# Fitting a minibinder to a sheet of mixed chemistry

An exposed β-sheet poses a chemical problem when leucines lie near glutamates: a binder must cover the greasy side chains without stranding charges away from water. Such a surface occurs on our target, a C2H2-type domain-containing protein from Actinoplanes.

Target sequence: MREAVVPYDCADCGHDATAAFGELLLHGRLHWSLSHACAAGPIEACGRDESPTGLRQALLDQCGTYHLRLLSGDHVRVMKVLRDRGTSLRDIPAAVAALRDPGLPGTEAELRLLATHLAAIGATVRLERPG

Starting binder, a helical protein of 90 residues: MSEEVKKINEEILNLLSEMAASDDIEEKERLAEEAVKILLENYSKFDIDSFLQIHYIIKKYLVENKVNPEFFTKMILRLDAIRAAFKASQ

Co-folded model of the target and the binder:
Amino acid sequence: MREAVVPYDCADCGHDATAAFGELLLHGRLHWSLSHACAAGPIEACGRDESPTGLRQALLDQCGTYHLRLLSGDHVRVMKVLRDRGTSLRDIPAAVAALRDPGLPGTEAELRLLATHLAAIGATVRLERPG
Amino acid sequence: MSEEVKKINEEILNLLSEMAASDDIEEKERLAEEAVKILLENYSKFDIDSFLQIHYIIKKYLVENKVNPEFFTKMILRLDAIRAAFKASQ
Repeated sequence: MREAVVPYDCADCGHDATAAFGELLLHGRLHWSLSHACAAGPIEACGRDESPTGLRQALLDQCGTYHLRLLSGDHVRVMKVLRDRGTSLRDIPAAVAALRDPGLPGTEAELRLLATHLAAIGATVRLERPG
Repeated sequence: MSEEVKKINEEILNLLSEMAASDDIEEKERLAEEAVKILLENYSKFDIDSFLQIHYIIKKYLVENKVNPEFFTKMILRLDAIRAAFKASQ
């Protein structure tokens, strides 16, 4: 699980309190966690699919932006995967182009999920690390 | 994942399933503590993805089963220590 340090509003710890925000792929779903080591006892929150606003960007900023490259795959099937994931019909051509070159950007967990879906339709992909 | 890690995972998951099914808070806590102990004894055998998954699952069960706050704190601190030890072993 990649983790970012984010601001956390905690009455007991005062301003400048922080939490660890992370994403992971579990059973074909994107999960997230938020953990704060509070003096009054640890605070934990978990969820899946959509992370709280702004926390995804913290992962991109602190853990780096990954890129997913499509090396081969049936064009129509790739478009369906993107549509099922929530890409609008208007945006699909740009997303397919980005997948081919220079790579579709994202967090490690969300791109591993996309890679799983693309592999399931017979596509070959490569996950590229930041930097 | 190795066959040994698969067996350890299954043992932990069985304890957590029994924890969720119990109506007795003391039994829930006993099962959760045993799951954490197994991870403590075996974390070095795990690859990073398998470790992060089972570590998250144990935390999720602790959150969802509403155990006593003092017990919750104790288990979360142990899980944090295990994660730190796993990271150091990489």

Every structure and outcome here reflects a computer prediction of the interface, not a measurement. Each variant is built on and compared with the reference, the best design so far. Mutations always belong to the binder.

## I76S

Q: Binder Ile76, on helix 4, rests against target Pro42 and Glu44. Is I76S predicted to bind more strongly, more weakly or the same?

A: More weakly. No reliable pose emerges. Small, polar serine probably cannot replace isoleucine's packing.

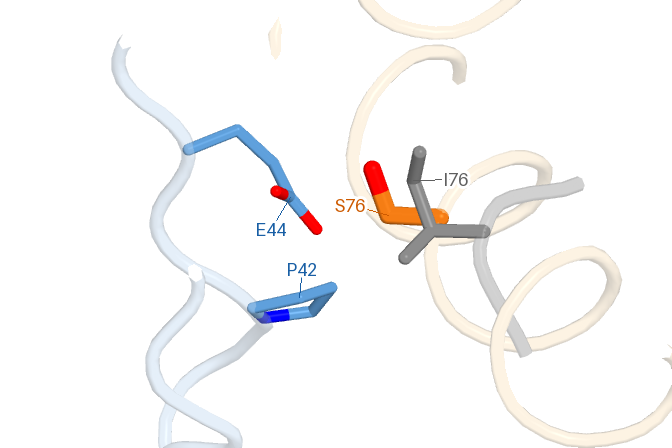
I76S near target Pro42 and Glu44, with the old side chain gray, the new one orange and target residues blue. In every panel, a dashed line is a polar contact in that particular model; the discussion ignores those that don't recur across predictions.

## I57V

Q: Binder Ile57, on helix 3, touches target Leu26. Is I57V an upgrade over the reference?

A: Yes, a predicted upgrade, and it becomes the reference. Valine, one carbon smaller, still touches Leu26, so the contacts do not explain the gain.

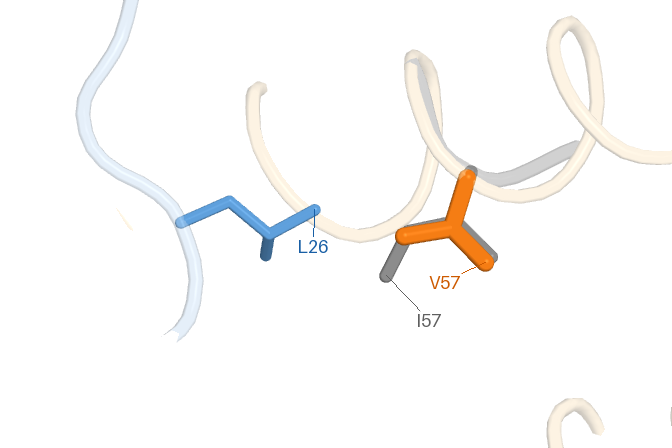
I57V beside target Leu26.

## Y56A

Q: Binder Tyr56, on helix 3, lies across target Leu24, Leu26, His31, Ser33 and Cys46, hydrogen bonding to His31. Is Y56A good or bad for predicted binding?

A: Very bad. The binder's placement becomes uncertain, plausibly because a methyl group cannot span the strands as the ring does.

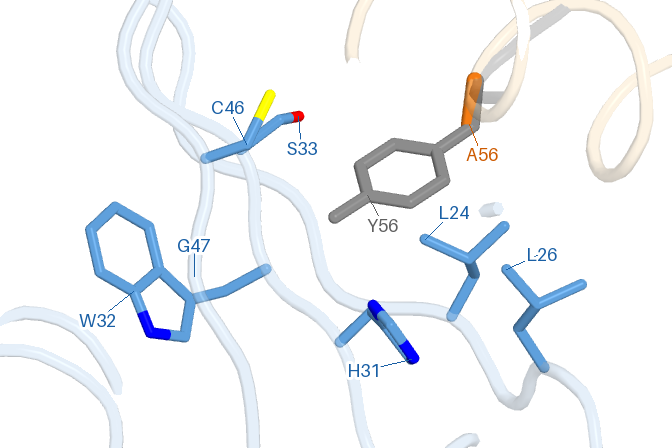
Y56A laid onto the reference pose, near target Leu24, Leu26, His31, Ser33 and Cys46.

## R83E

Q: Binder Arg83, on helix 4, forms a salt bridge with target Glu3. Would swapping the reference for R83E improve our binder?

A: No, a large predicted setback, with no dependable pose. Reversing the charge likely turns attraction into repulsion.

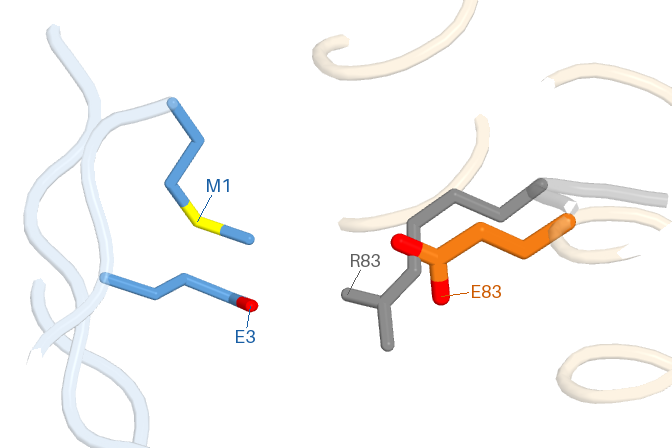
R83E near target Met1 and Glu3.

## Y56M, K59A, V63R and R83I

Q: Binder Tyr56 covers the target's strands, Lys59 and Arg83 pair with target Glu44 and Glu3 respectively, and binder Val63 touches Glu44. Do Y56M, K59A, V63R and R83I together help or hurt?

A: They hurt predicted binding badly and leave the pose unresolved. Removing a ring and two salt bridges could explain it, but no mutation can be singled out.

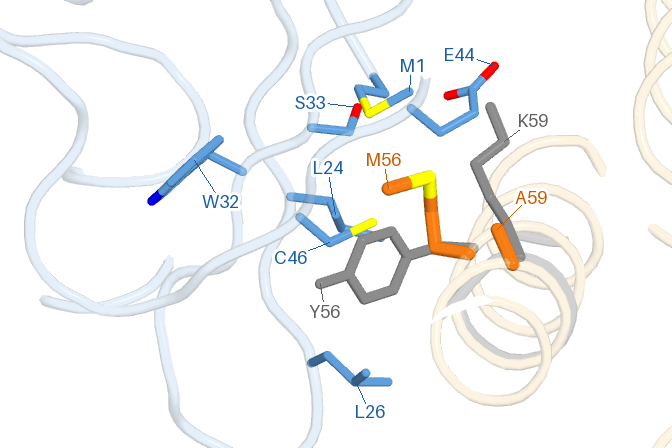
Y56M and K59A laid onto the reference pose, near target Leu24, Leu26, Ser33 and Glu44.

## K59R

Q: Binder Lys59, on helix 3, lies against target Glu44 in a salt bridge. Is K59R a stronger binder, a weaker one or unchanged?

A: Weaker, in the prediction, and without a trustworthy pose. The charge survives, so arginine's longer reach or broader tip may fit poorly.

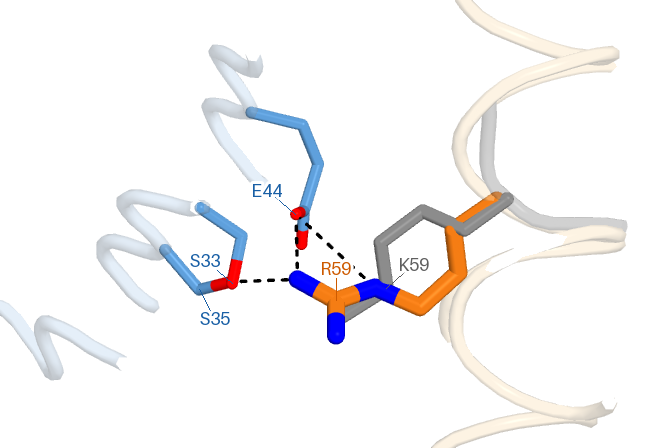
K59R near target Ser33, Ser35 and Glu44.

## Y56V, V63Y, T73N and R83H

Q: Binder Tyr56, Val63, Thr73 and Arg83 meet the target's leucine patch, Glu44, Pro42 and Glu3 respectively. Is combining Y56V, V63Y, T73N and R83H an upgrade?

A: No, a steep predicted downgrade, with no clear docking arrangement. Losing the ring and arginine is a plausible cause, though the four effects cannot be separated.

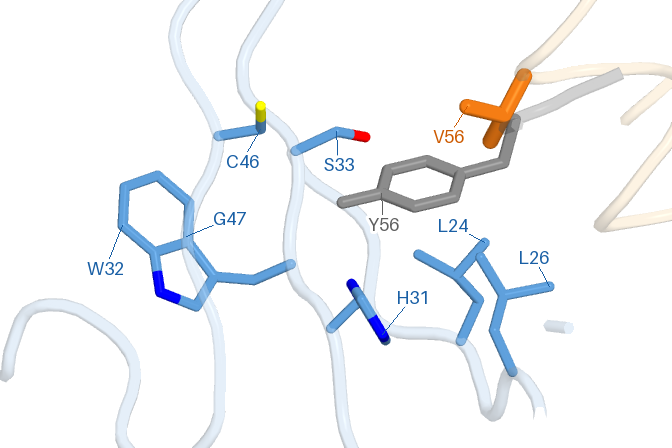
Y56V near target Leu24, Leu26, His31, Ser33 and Cys46.

## T73V

Q: Binder Thr73, on helix 4, touches Pro42 in a target loop. Good or bad for predicted binding: T73V?

A: Bad, and the pose is uncertain. Valine has nearly threonine's shape, suggesting that the hydroxyl matters, although no hydrogen bond to the target accounts for this.

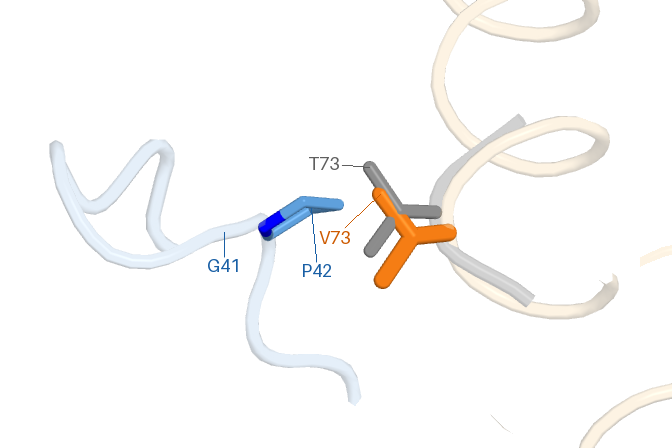
T73V beside target Gly41 and Pro42.

## Q53A

Q: Binder Gln53, on helix 3, touches target Leu26 and hydrogen bonds to the backbone of target Leu25. Would switching to Q53A improve our binder?

A: No, the predicted change is lateral, and the reference stays. Alanine only grazes target Leu24 and Leu26. Its preference for helices may offset the lost contacts, or those contacts may contribute little.

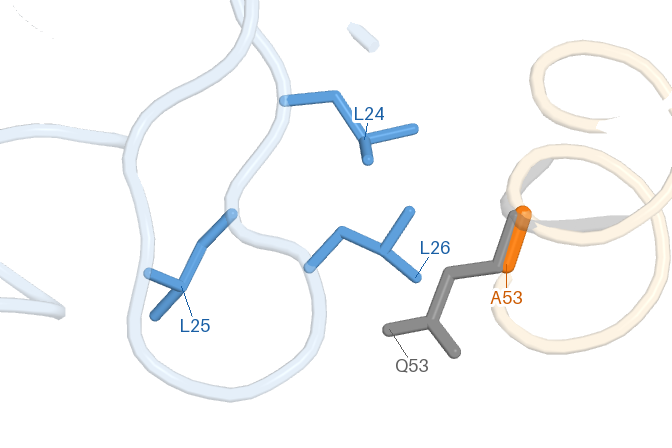
Q53A near target Leu24, Leu25 and Leu26.

## Y56K

Q: Binder Tyr56 still covers the target's leucines and hydrogen bonds to its His31. Does Y56K help or hurt?

A: It hurts predicted binding greatly, and no convincing pose remains. A flexible, charged chain is probably a poor substitute for a ring on this largely nonpolar patch.

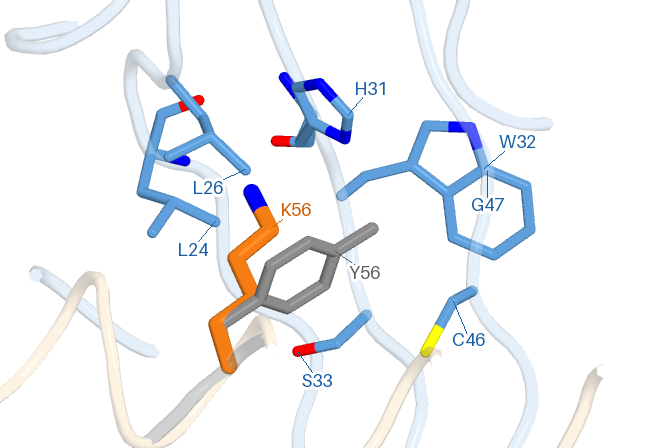
Y56K laid onto the reference pose, near target Leu24, Leu26, His31, Ser33 and Cys46.

## K60I

Q: Binder Lys60, on helix 3, just brushes target Cys46. Where does K60I belong: stronger, weaker or unchanged?

A: Far stronger, by prediction, and it joins I57V in the reference. Ile60 nestles against target Leu24, His31 and Cys46, likely covering them without the cost of burying a charge.

The pose also shifts. Binder Tyr56 leaves target Leu24 and Leu26 for Met1 and Glu3, hydrogen bonding to the latter, while binder Leu52 loses target Met1. This rearrangement may contribute too.

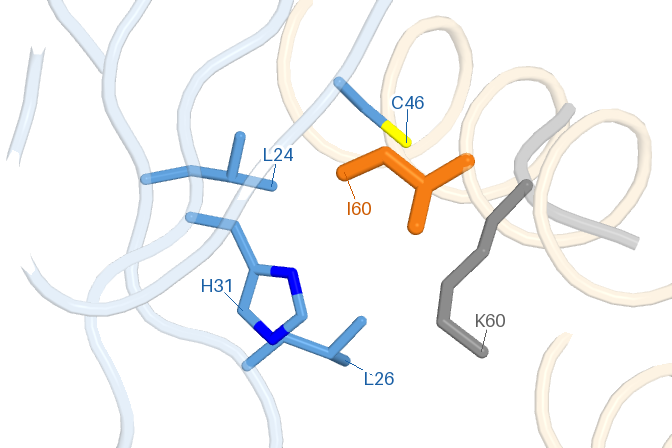
K60I near target Leu24, Leu26, His31 and Cys46.

## I76L

Q: Binder Ile76 still contacts target Pro42 and Glu44. Is I76L an upgrade?

A: No, a predicted downgrade. Leucine keeps Pro42 but loses Glu44. Binder Gln53 also loses its backbone hydrogen bond, although binder Tyr56 and Leu77 gain packing. These isomers differ only in branching, so shape probably matters here.

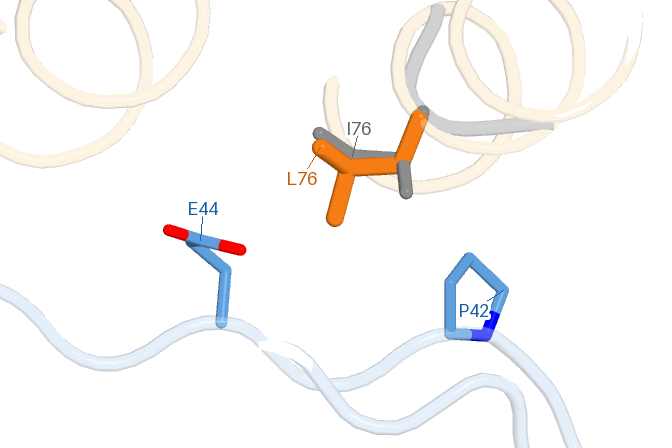
I76L beside target Pro42 and Glu44.

## I76M

Q: I76M puts an unbranched chain where binder Ile76 meets target Pro42 and Glu44. Is that good or bad for predicted binding?

A: Bad. Methionine keeps both contacts, but target Glu44 loses its salt bridge with binder Lys59 and its contact with binder Phe72. Binder Leu77 replaces Thr73 against target Pro42. The longer chain seems to unsettle its neighbors.

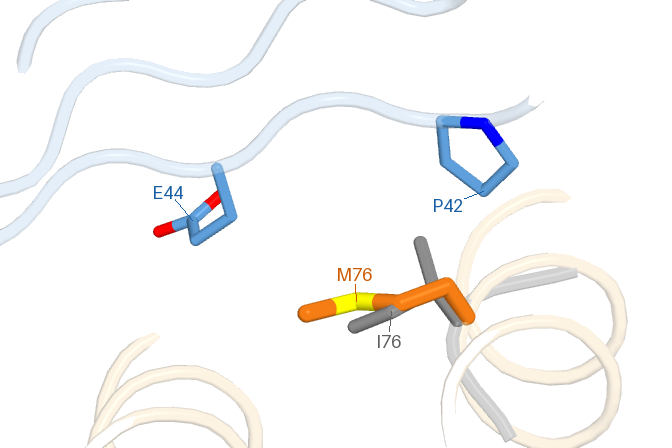
I76M beside target Pro42 and Glu44.

## Y56F

Q: Binder Tyr56 now touches target Met1, Glu3 and Ser33, hydrogen bonding to Glu3. Would trading the reference for Y56F improve our binder?

A: No, a predicted setback. Phenylalanine contacts target Met1, Leu24, His31, Trp32 and Ser33, but lacks the hydroxyl for Glu3. Nearby packing rearranges, and binder Gln53 loses its backbone hydrogen bond. Wider ring contact apparently does not repay these losses.

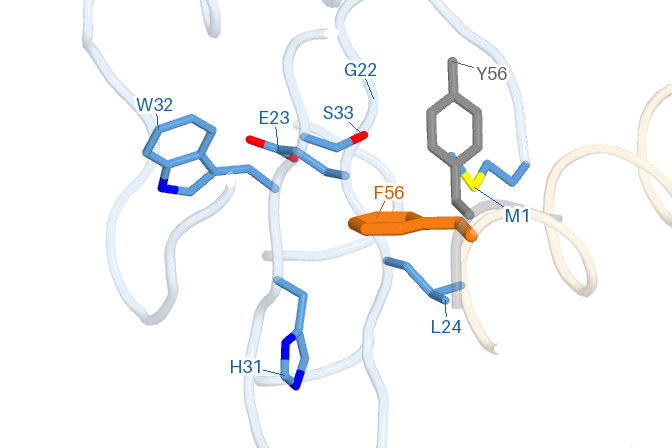
Y56F near target Met1, Leu24, His31, Trp32 and Ser33.

## Q53Y

Q: Binder Gln53 now rests on target Leu24 and hydrogen bonds to the backbone of target Leu25. Does Q53Y help or hurt?

A: It helps predicted binding and enters the reference. Tyrosine keeps both interactions, so the contacts alone do not explain the gain. Its rigid ring may cover Leu24 better.

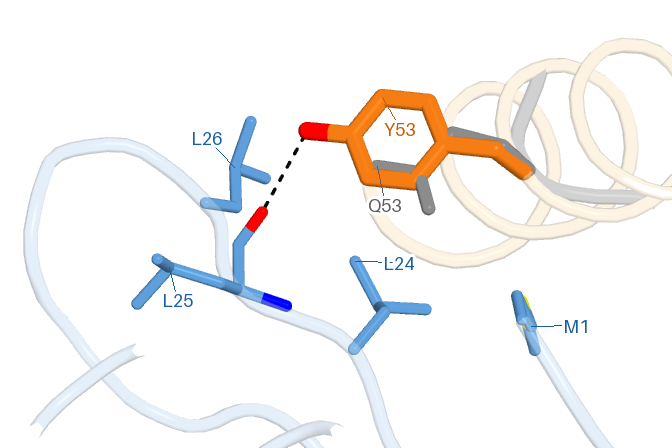
Q53Y near target Met1, Leu24, Leu25 and Leu26.

## N14A, S17D, I48P and H55F

Q: Binder Asn14 and Ser17 on helix 1, and Ile48 and His55 on helix 3, make no consistent target contact. With N14A, S17D, I48P and H55F, is predicted binding stronger, weaker or unchanged?

A: Stronger, and all four are kept. Only Asp17 engages the target, hydrogen bonding to its loop residue His27. Binder Val57 and Tyr61 gain contacts with target Leu24 and Leu26 respectively, while binder Lys59 loses a hydrogen bond to target Ser35. The other mutations might adjust the fold, so Asp17 cannot take sole credit.

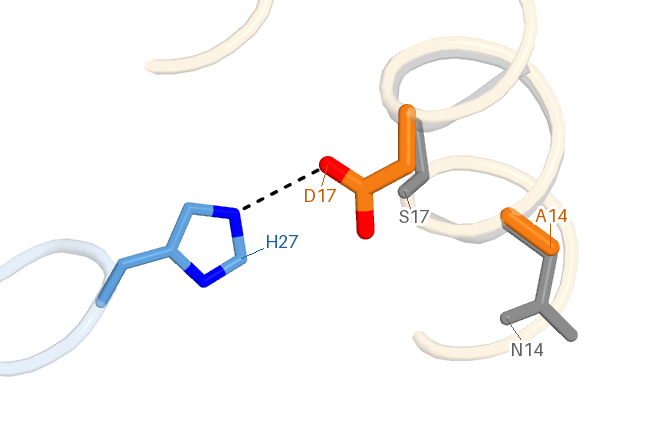
S17D and N14A with target His27.

## What this target wants

The best design carries N14A, S17D, I48P, Q53Y, H55F, I57V and K60I. It has a confidently modelled interface and is predicted to bind far better than the start.

Final sequence: MSEEVKKINEEILALLDEMAASDDIEEKERLAEEAVKILLENYSKFDPDSFLYIFYVIKIYLVENKVNPEFFTKMILRLDAIRAAFKASQ

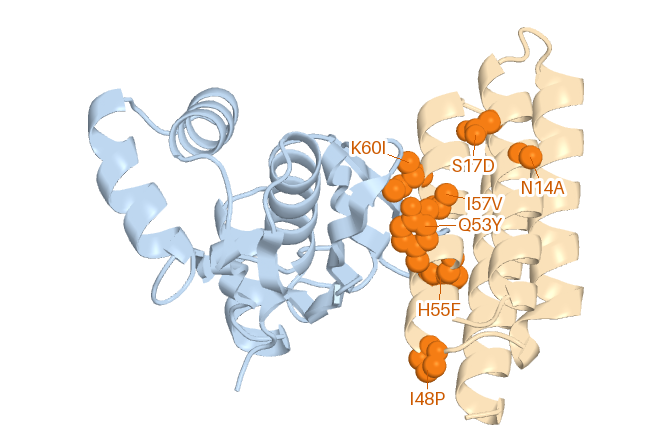
The final complex, with the target pale blue, the binder pale orange and side chains that differ from the start as orange spheres.

The predictions favor a largely nonpolar face on binder helix 3 over target Leu24, Leu26 and Cys46: isoleucine at 60, valine at 57 and tyrosine at 53. At binder position 56 they favor tyrosine, whose ring packs while its hydroxyl reaches target Glu3. On helix 4, Ile76 and Thr73 suit target Pro42 better than the alternatives tried.

Around this center, they favor complementary charges: binder Lys59 with target Glu44, and binder Arg83 with target Glu3. The final model also pairs binder Asp49, Glu64 and Asp17 with target Arg2, Arg48 and His27 respectively, though none is tested alone.

The predictions argue against lysine on the nonpolar patch, a small residue at 56 and an acid at 83. Even conservative swaps at binder positions 56, 59, 73 and 76 lose ground, suggesting that exact shape and polar groups matter as well as chemical class.